Redesigning a minibinder for an isoleucine patch protein

The target is a Bacillota carbonic anhydrase or acetyltransferase of the isoleucine patch superfamily.

Target sequence: MIIEIDGYETKIHKETKIVETAVVAAAVEMKRGSSVWFNAVVRGDRDKIVIGEYSNIQDCSVVHTSLGFPTIIGDHVVVGHNVNLHGCIIGNNTLIGIGAILLDGCEIGENCMVAAGTLIPPGKKIPPNSVVMGNPCCIKRQITAEEIEEIKEISIRYYEKITNFY

Starting binder: GELSEEEKEEREEVFEEAWRRGKEKMAEQGVDIESEYYDPETVKRSQKMHRKILENQPEYSVEEAVEMFYERMMTIFLV

The predicted pose of the binder on its target:
Amino acid sequence: MIIEIDGYETKIHKETKIVETAVVAAAVEMKRGSSVWFNAVVRGDRDKIVIGEYSNIQDCSVVHTSLGFPTIIGDHVVVGHNVNLHGCIIGNNTLIGIGAILLDGCEIGENCMVAAGTLIPPGKKIPPNSVVMGNPCCIKRQITAEEIEEIKEISIRYYEKITNFY
Amino acid sequence: GELSEEEKEEREEVFEEAWRRGKEKMAEQGVDIESEYYDPETVKRSQKMHRKILENQPEYSVEEAVEMFYERMMTIFLV
Repeated sequence: MIIEIDGYETKIHKETKIVETAVVAAAVEMKRGSSVWFNAVVRGDRDKIVIGEYSNIQDCSVVHTSLGFPTIIGDHVVVGHNVNLHGCIIGNNTLIGIGAILLDGCEIGENCMVAAGTLIPPGKKIPPNSVVMGNPCCIKRQITAEEIEEIKEISIRYYEKITNFY
Repeated sequence: GELSEEEKEEREEVFEEAWRRGKEKMAEQGVDIESEYYDPETVKRSQKMHRKILENQPEYSVEEAVEMFYERMMTIFLV
């Protein structure tokens, strides 16, 4: 369901998919190939939200903002189930694992993997090519070239899958 | 570079041992990733990718490969 609200600009590319039980509200831009899955909520009523090309917001995830803290999601980003993205910036080709929490002002570089259940505290900066896990979060290693390509393949596969539902 | 056949066999042995130990670690937590409750294509893709990574990362010890097994289970495997 797309909910346009007076005073907010909603920009949804025609080549996107939003399932019936999802909510996309207010200042949200969805770029080509992006998708929002079952029971996810994307609400840009404090600051804007941008979902880049071929990025997906999976089941039961919540994307919100605080004033002065937009949520900007790059291209080919995989946002796993039950993730909470709140006022964060996520670089291209990054995977956010199931149940992770990303808080206001944090930034995740490109080509990262954030493990399931990870907490990224306010203002934390994760450099590109990082594998991060835990609470408190810790960089475990650099991502491999194979894993970078794997994330991109997953992002494309998710869009292909949702287009085949309809 | 390309690995020799002997180097490929050594990398395969690291993969097999890491996968065996990784499965045991998961089983200690009550999760059998080879059970009929998991999609066999997902398991095959993960094995194939892990094998390929280890072939391209010749300095990974068995211990490092086991840690990678766990890290991949916590990131990509279920997404």

All structures and outcomes here are computed predictions, and none has been tested experimentally.

Problem: Is a binder with Lys25 to Leu, Gln57 to Asn and Glu71 to Ile worth synthesizing for tighter binding?

Solution: Likely yes. It is predicted to bind better and becomes the working design. In helix 3, position 71 gives up a salt bridge with target Arg141, keeps Met133, and adds Val131 and Lys140, a patch that plausibly suits a nonpolar side chain. Binder Asn57 only grazes the target and Leu25 makes no lasting contact, though credit cannot be divided among the three.

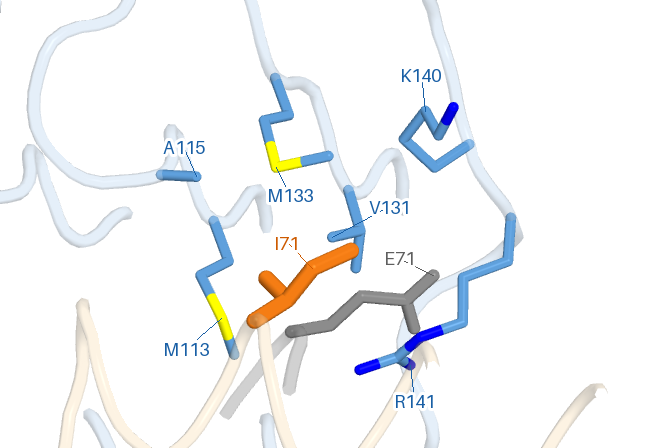
Glu71 to Ile, old side chain gray and new orange, with target residues including Val131, Met133, Lys140 and Arg141 in blue. These views use one predicted model apiece and draw its polar contacts as dashes; the description keeps to bonds found in a majority of the models.

Problem: Would Glu67 to Ile, Met74 to Leu and Val79 to Leu be a step backward?

Solution: Yes, predicted binding worsens sharply. Leu79 settles against target Leu95 and Ile98, but Leu74 loses methionine's contact with target Met133 and scarcely reaches Ala116. Position 67 stops brushing target Lys140. These losses may outweigh the gain at the binder's tail.

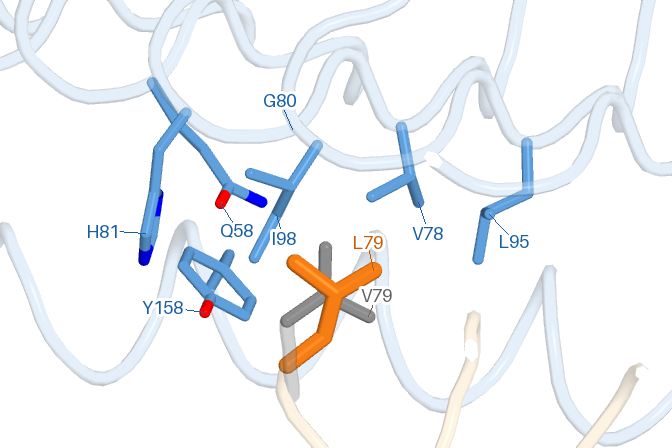
Val79 to Leu, with target residues including Leu95, Ile98 and Tyr158.

Problem: Assume Tyr37 to Glu, Ser46 to Leu and Met49 to Asn are introduced. Is binding predicted to drop?

Solution: Yes, it is predicted to drop steeply. In helix 2, Asn49 loses methionine's contact with target Glu146 but adds a hydrogen bond to Glu150. Binder positions 37 and 46 have no stable target contact before or after, so the contacts leave a fall this large unexplained.

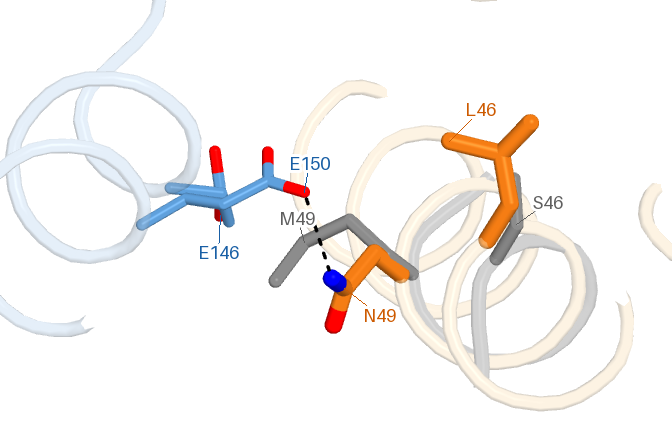
Met49 to Asn and Ser46 to Leu, with target Glu146 and Glu150.

Problem: Do Arg45 to Tyr, Met49 to Leu and Ile76 to Thr improve recognition of the target?

Solution: No, predicted recognition is far worse, and the binder cannot be placed reliably. In the working design, Ile76 lies against target Leu95, Met113 and Ile154. Smaller, polar threonine may suit that greasy surface poorly, although the two helix 2 replacements could also contribute.

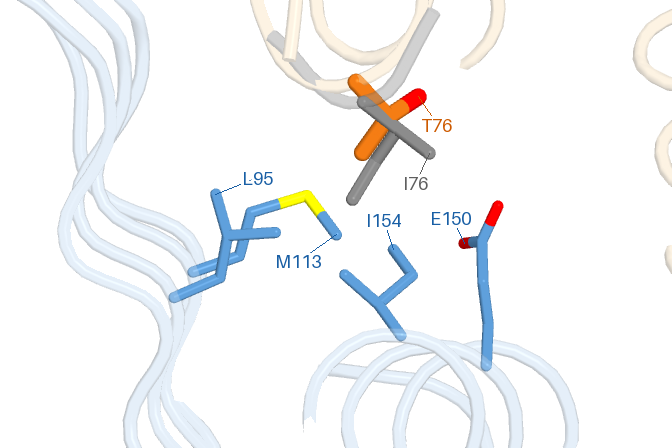
Ile76 to Thr, with target Leu95, Met113, Glu150 and Ile154.

Problem: Is the variant with Arg45 to Lys, Asn56 to Ser and Leu78 to Ile worth making?

Solution: No, it is expected to bind far worse. Ser56 keeps the hydrogen bond to target Glu146 but loses the packing around it, while Ile78 still meets target Ile98. Binder Met74 and Thr75 both let go of target Ala116, which may matter more than removing the like-charge pairing of Arg45 with target Arg157.

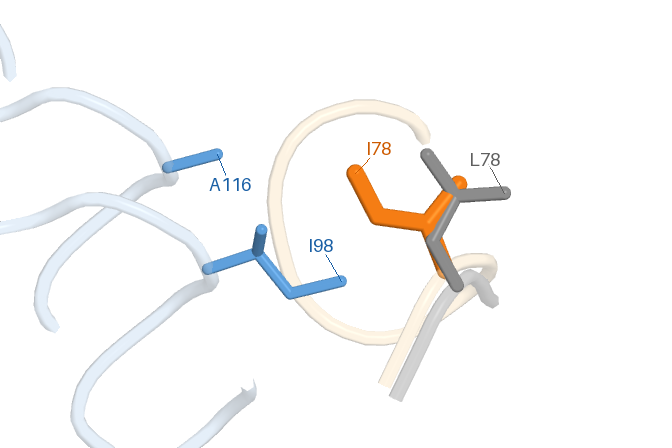
Leu78 to Ile, with target Ile98 and Ala116.

Problem: Would Thr42 to Glu, Met49 to Asn and His50 to Asn set this binder back?

Solution: No, this is a predicted step forward, and it becomes the working design. Asn49 again trades contact with target Glu146 for a hydrogen bond to Glu150, a natural pairing of amide and carboxylate. Yet it also appeared in a much poorer variant, so its companions seem to matter, even though positions 42 and 50 make no lasting target contact.

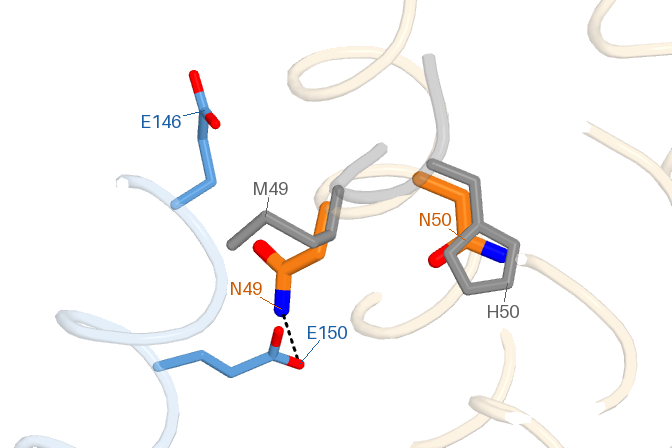
Met49 to Asn and His50 to Asn, with target Glu146 and Glu150.

Problem: Suppose Ile53 to Glu, Arg72 to Gln and Met74 to Gln are made. Does predicted binding fall?

Solution: Yes, it falls a long way, with no dependable bound arrangement. Gln72 lacks the charge behind arginine's salt bridges to target Glu147 and Glu150, and Glu53 puts an acid where isoleucine rested on target Glu146 and Glu147. Lost attraction and added repulsion are likely contributors.

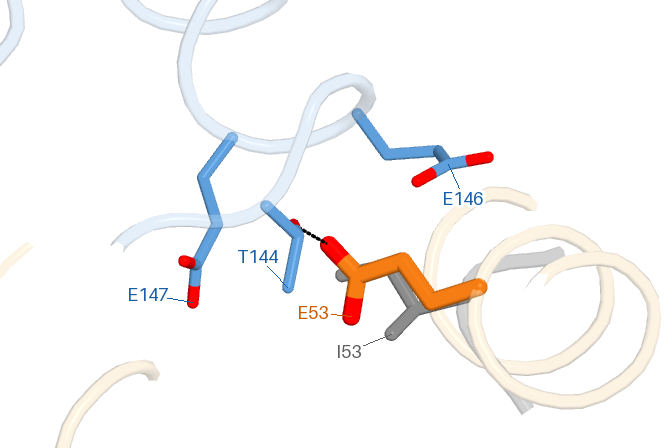
Ile53 to Glu, with target Thr144, Glu146 and Glu147.

Problem: Do Glu24 to Lys, Ile71 to Glu and Thr75 to Val confer better recognition?

Solution: No, modelled recognition worsens greatly. Val75 adds packing but lacks the hydroxyl that bonded to the backbone of target Ala116. Glu71 regains its salt bridge with target Arg141 while losing Val131 and Lys140. Either trade could be costly; binder position 24 has no regular target contact.

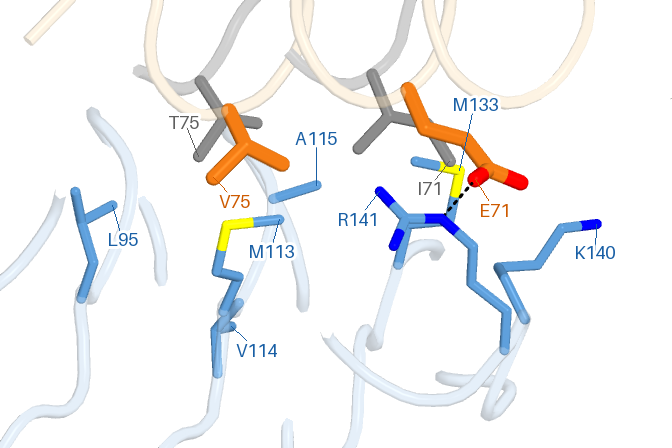
Thr75 to Val and Ile71 to Glu, with target residues including Met113, Ala115, Met133 and Arg141.

Problem: For tighter binding, is a variant with Asn49 to His, Ile53 to Glu and Ile76 to Glu worth synthesizing?

Solution: No, predicted binding is far weaker, and no convincing complex emerges. Binder Ile53 lay against target Glu146 and Glu147, and Ile76 against target Met113 and Glu150. Two new negative charges facing this acidic helix probably repel it.

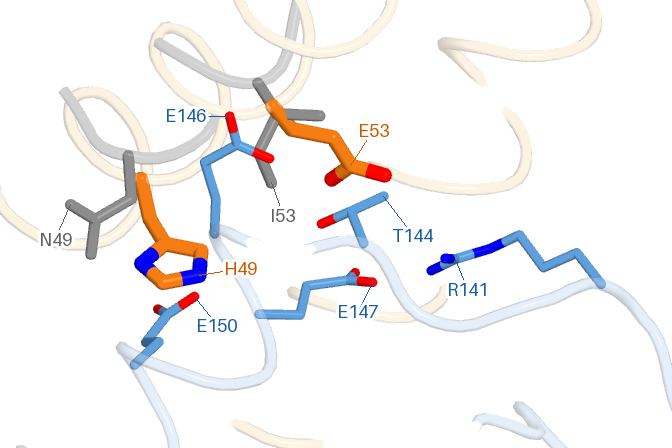
Ile53 to Glu and Asn49 to His, overlaid on the earlier design's pose, with target residues including Glu146, Glu147 and Glu150.

Problem: Would Val31 to Phe, Tyr37 to Glu and Ser46 to Leu be a step backward?

Solution: No, predicted binding improves, making this the working design. None of the three holds a target contact, but binder Leu78 and Val79 gain packing on target Ile98 and Val78, respectively. The effect may be indirect, through the binder's own fold. Glu37 and Leu46 earlier accompanied Asn49 in a far poorer variant, which again suggests that the surrounding sequence matters.

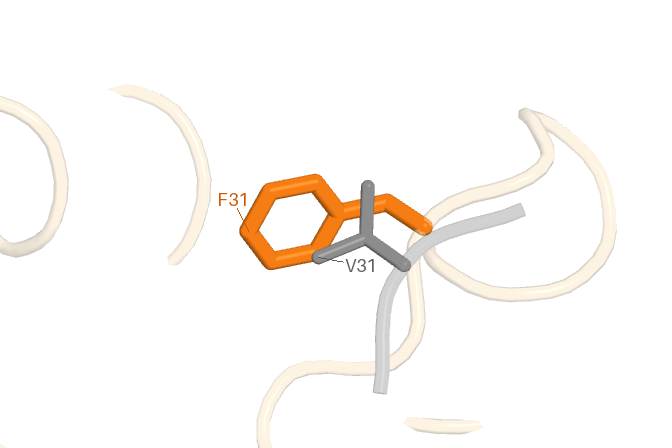
Val31 to Phe, with no target residue near enough to draw.

Problem: Assume Arg45 to Glu, Asn56 to Gly and Met68 to Ile are introduced. Is binding expected to drop?

Solution: Yes, a drop is predicted. Glu45 might seem a match for target Arg157, but forms no stable contact. Gly56 loses the hydrogen bond to target Glu146, and binder Lys52 slips off that residue too. Ile68 still meets target Arg141, so the looser hold on Glu146 is a plausible cause.

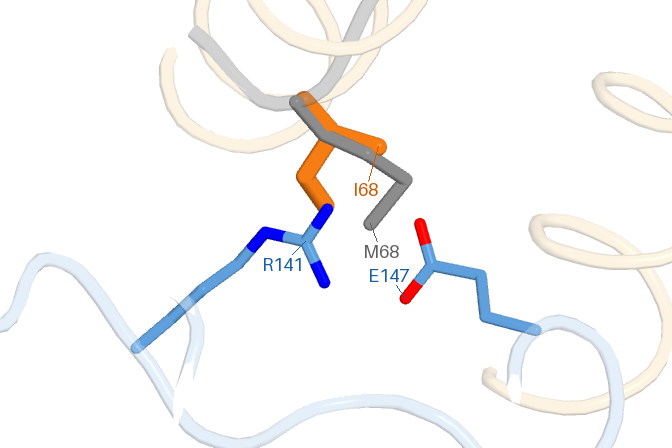
Met68 to Ile, with target Arg141 and Glu147.

Problem: Do Ile53 to Phe, Met68 to Ile and Ile71 to Val improve recognition?

Solution: No, computed recognition is much worse. The shorter Val71 keeps target Met133 but loses Val131 and Lys140, suggesting that reach matters here as well as nonpolar character. Phe53 exchanges target Glu146 for Thr144, and binder Arg72 and Ile76 lose some packing on the acidic helix, so the blame may be shared.

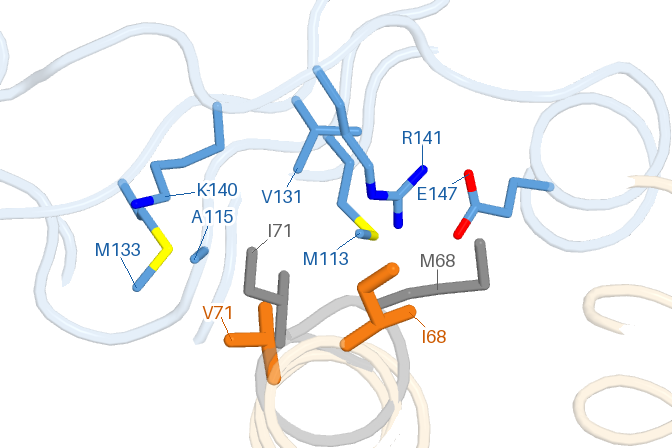
Ile71 to Val and Met68 to Ile, with target residues including Val131, Met133, Lys140 and Arg141.

Problem: Is the variant with Glu67 to Lys, Arg72 to Met and Val79 to Thr worth making?

Solution: No, it is predicted to bind far worse, and its position on the target is uncertain. It removes the charge pairings of Glu67 with target Lys140 and of Arg72 with target Glu147 and Glu150. It also puts a polar group where valine touched target Val78, Leu95 and Ile154. Each could hurt.

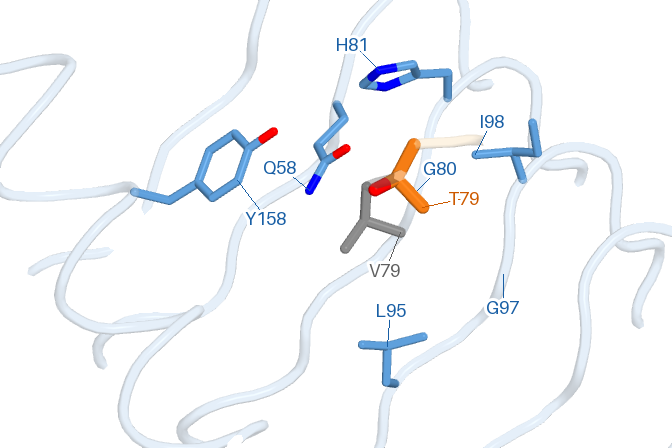
Val79 to Thr, overlaid on the earlier design's pose, with target residues including Leu95, Ile98 and Tyr158.

Problem: Would Asn49 to Val, Glu67 to Leu and Arg72 to Gln set the binder back?

Solution: Yes, predicted binding deteriorates badly, leaving no trustworthy placement. Valine's side chain cannot supply the hydrogen bond to target Glu150, and neutral residues at 67 and 72 cannot form salt bridges. Every variant lacking Arg72 has fared this way, hinting at its importance, though none replaces it alone.

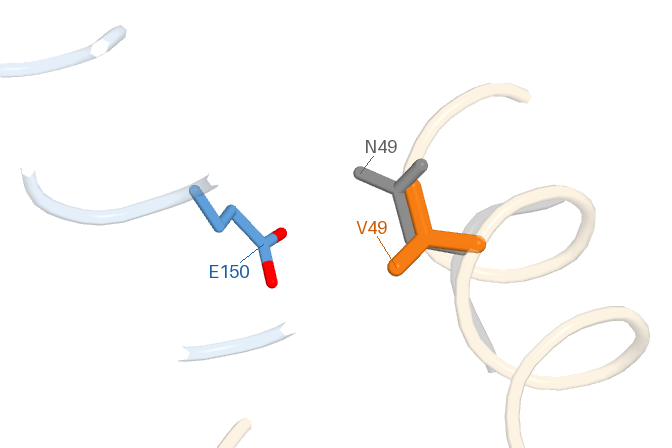
Asn49 to Val, overlaid on the earlier design's pose, with target Glu150.

Problem: With Glu67 to Lys, Tyr70 to Asn and Leu78 to Val, is binding predicted to fall?

Solution: Yes, it is predicted to weaken. Reversing the charge at 67 removes the salt bridge to target Lys140. Binder Val78 still touches target Ile98, and position 70 has no lasting contact either way. Meanwhile Met74 loses target Ala116 and Ile76 loses target Glu150, so helix 3 may sit less snugly.

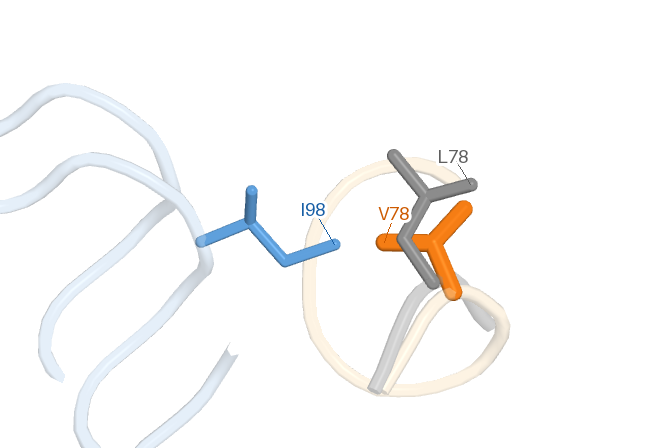
Leu78 to Val, with target Ile98.

Problem: Do Lys52 to Gln, Glu67 to Ile and Met68 to Tyr confer better recognition?

Solution: No, predicted recognition is far poorer, with no reliable complex to inspect. The original side chains met target Glu146, Lys140 and Arg141, respectively. Removing two complementary charges may weaken attraction, and a rigid tyrosine ring may not fit where flexible methionine did.

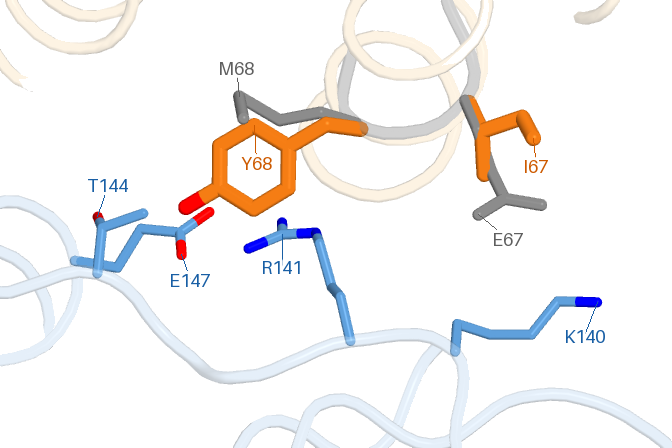
Met68 to Tyr and Glu67 to Ile, overlaid on the earlier design's pose, with target residues including Lys140 and Arg141.

Problem: Is a variant with Ile71 to Glu, Thr75 to Ile and Leu78 to Lys worth synthesizing?

Solution: No, it is expected to bind far worse. Glu71 again swaps packing for a salt bridge with target Arg141, and Ile75 loses the hydrogen bond to target Ala116. Lys78 leaves target Ile98, making a backbone hydrogen bond to His81 instead. Binder Glu67, Met68 and Met74 also lose contacts, suggesting disruption along helix 3.

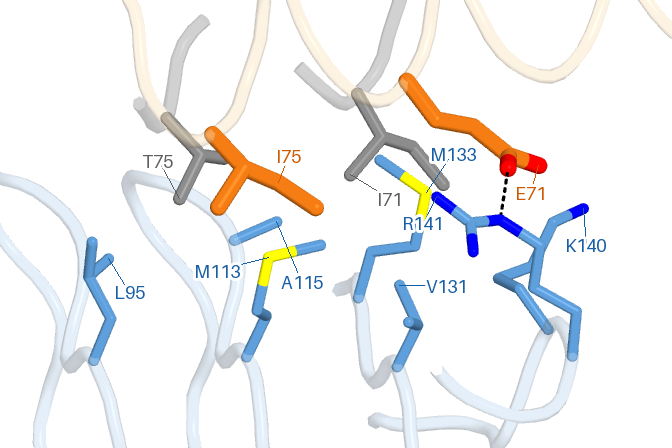
Thr75 to Ile and Ile71 to Glu, with target residues including Met113, Ala115, Met133 and Arg141.

The best design overall carries Lys25 to Leu, Val31 to Phe, Tyr37 to Glu, Thr42 to Glu, Ser46 to Leu, Met49 to Asn, His50 to Asn, Gln57 to Asn and Glu71 to Ile. It is predicted to bind far better than the start, with a confidently modelled interface.

Final binder: GELSEEEKEEREEVFEEAWRRGKELMAEQGFDIESEEYDPEEVKRLQKNNRKILENNPEYSVEEAVEMFYIRMMTIFLV

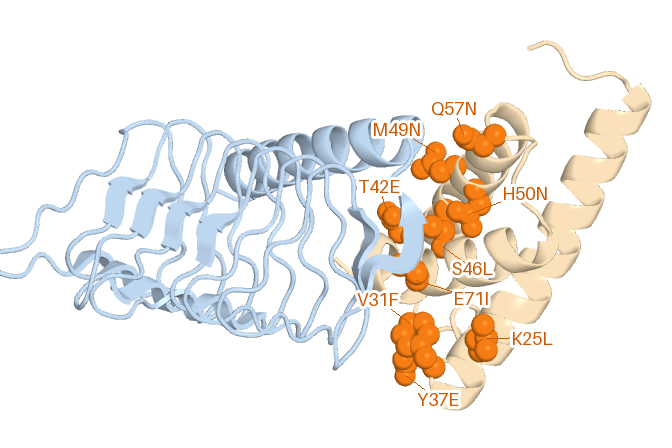
The whole final complex, target pale blue and binder pale orange, with side chains that differ from the start as orange spheres.

What does this target want? Because replacements came in groups, each preference is an inference. Along binder helix 3 and the tail, the predictions favor well-fitted nonpolar side chains: Ile71 on target Val131, Met133 and Lys140, Met74 on target Ala116, Ile76 on target Met113, and Leu78 and Val79 around target Ile98 and Leu95. Among these, they favor threonine at 75, whose hydroxyl reaches the target backbone at Ala116.

Opposite the target's acidic Glu146, Glu147 and Glu150, the predictions favor positive charge at binder Arg72, packing from Lys52 and Ile53, and hydrogen-bonding amides at Asn49, Asn56 and Asn57. An acid at binder position 67 complements target Lys140. They disfavor acids at 53 and 76, neutralizing 72, removing the acid at 67, shortening or charging 71, and losing the hydroxyl at 75. They also suggest judging replacements in context, since residues that make no lasting target contact can shift the outcome.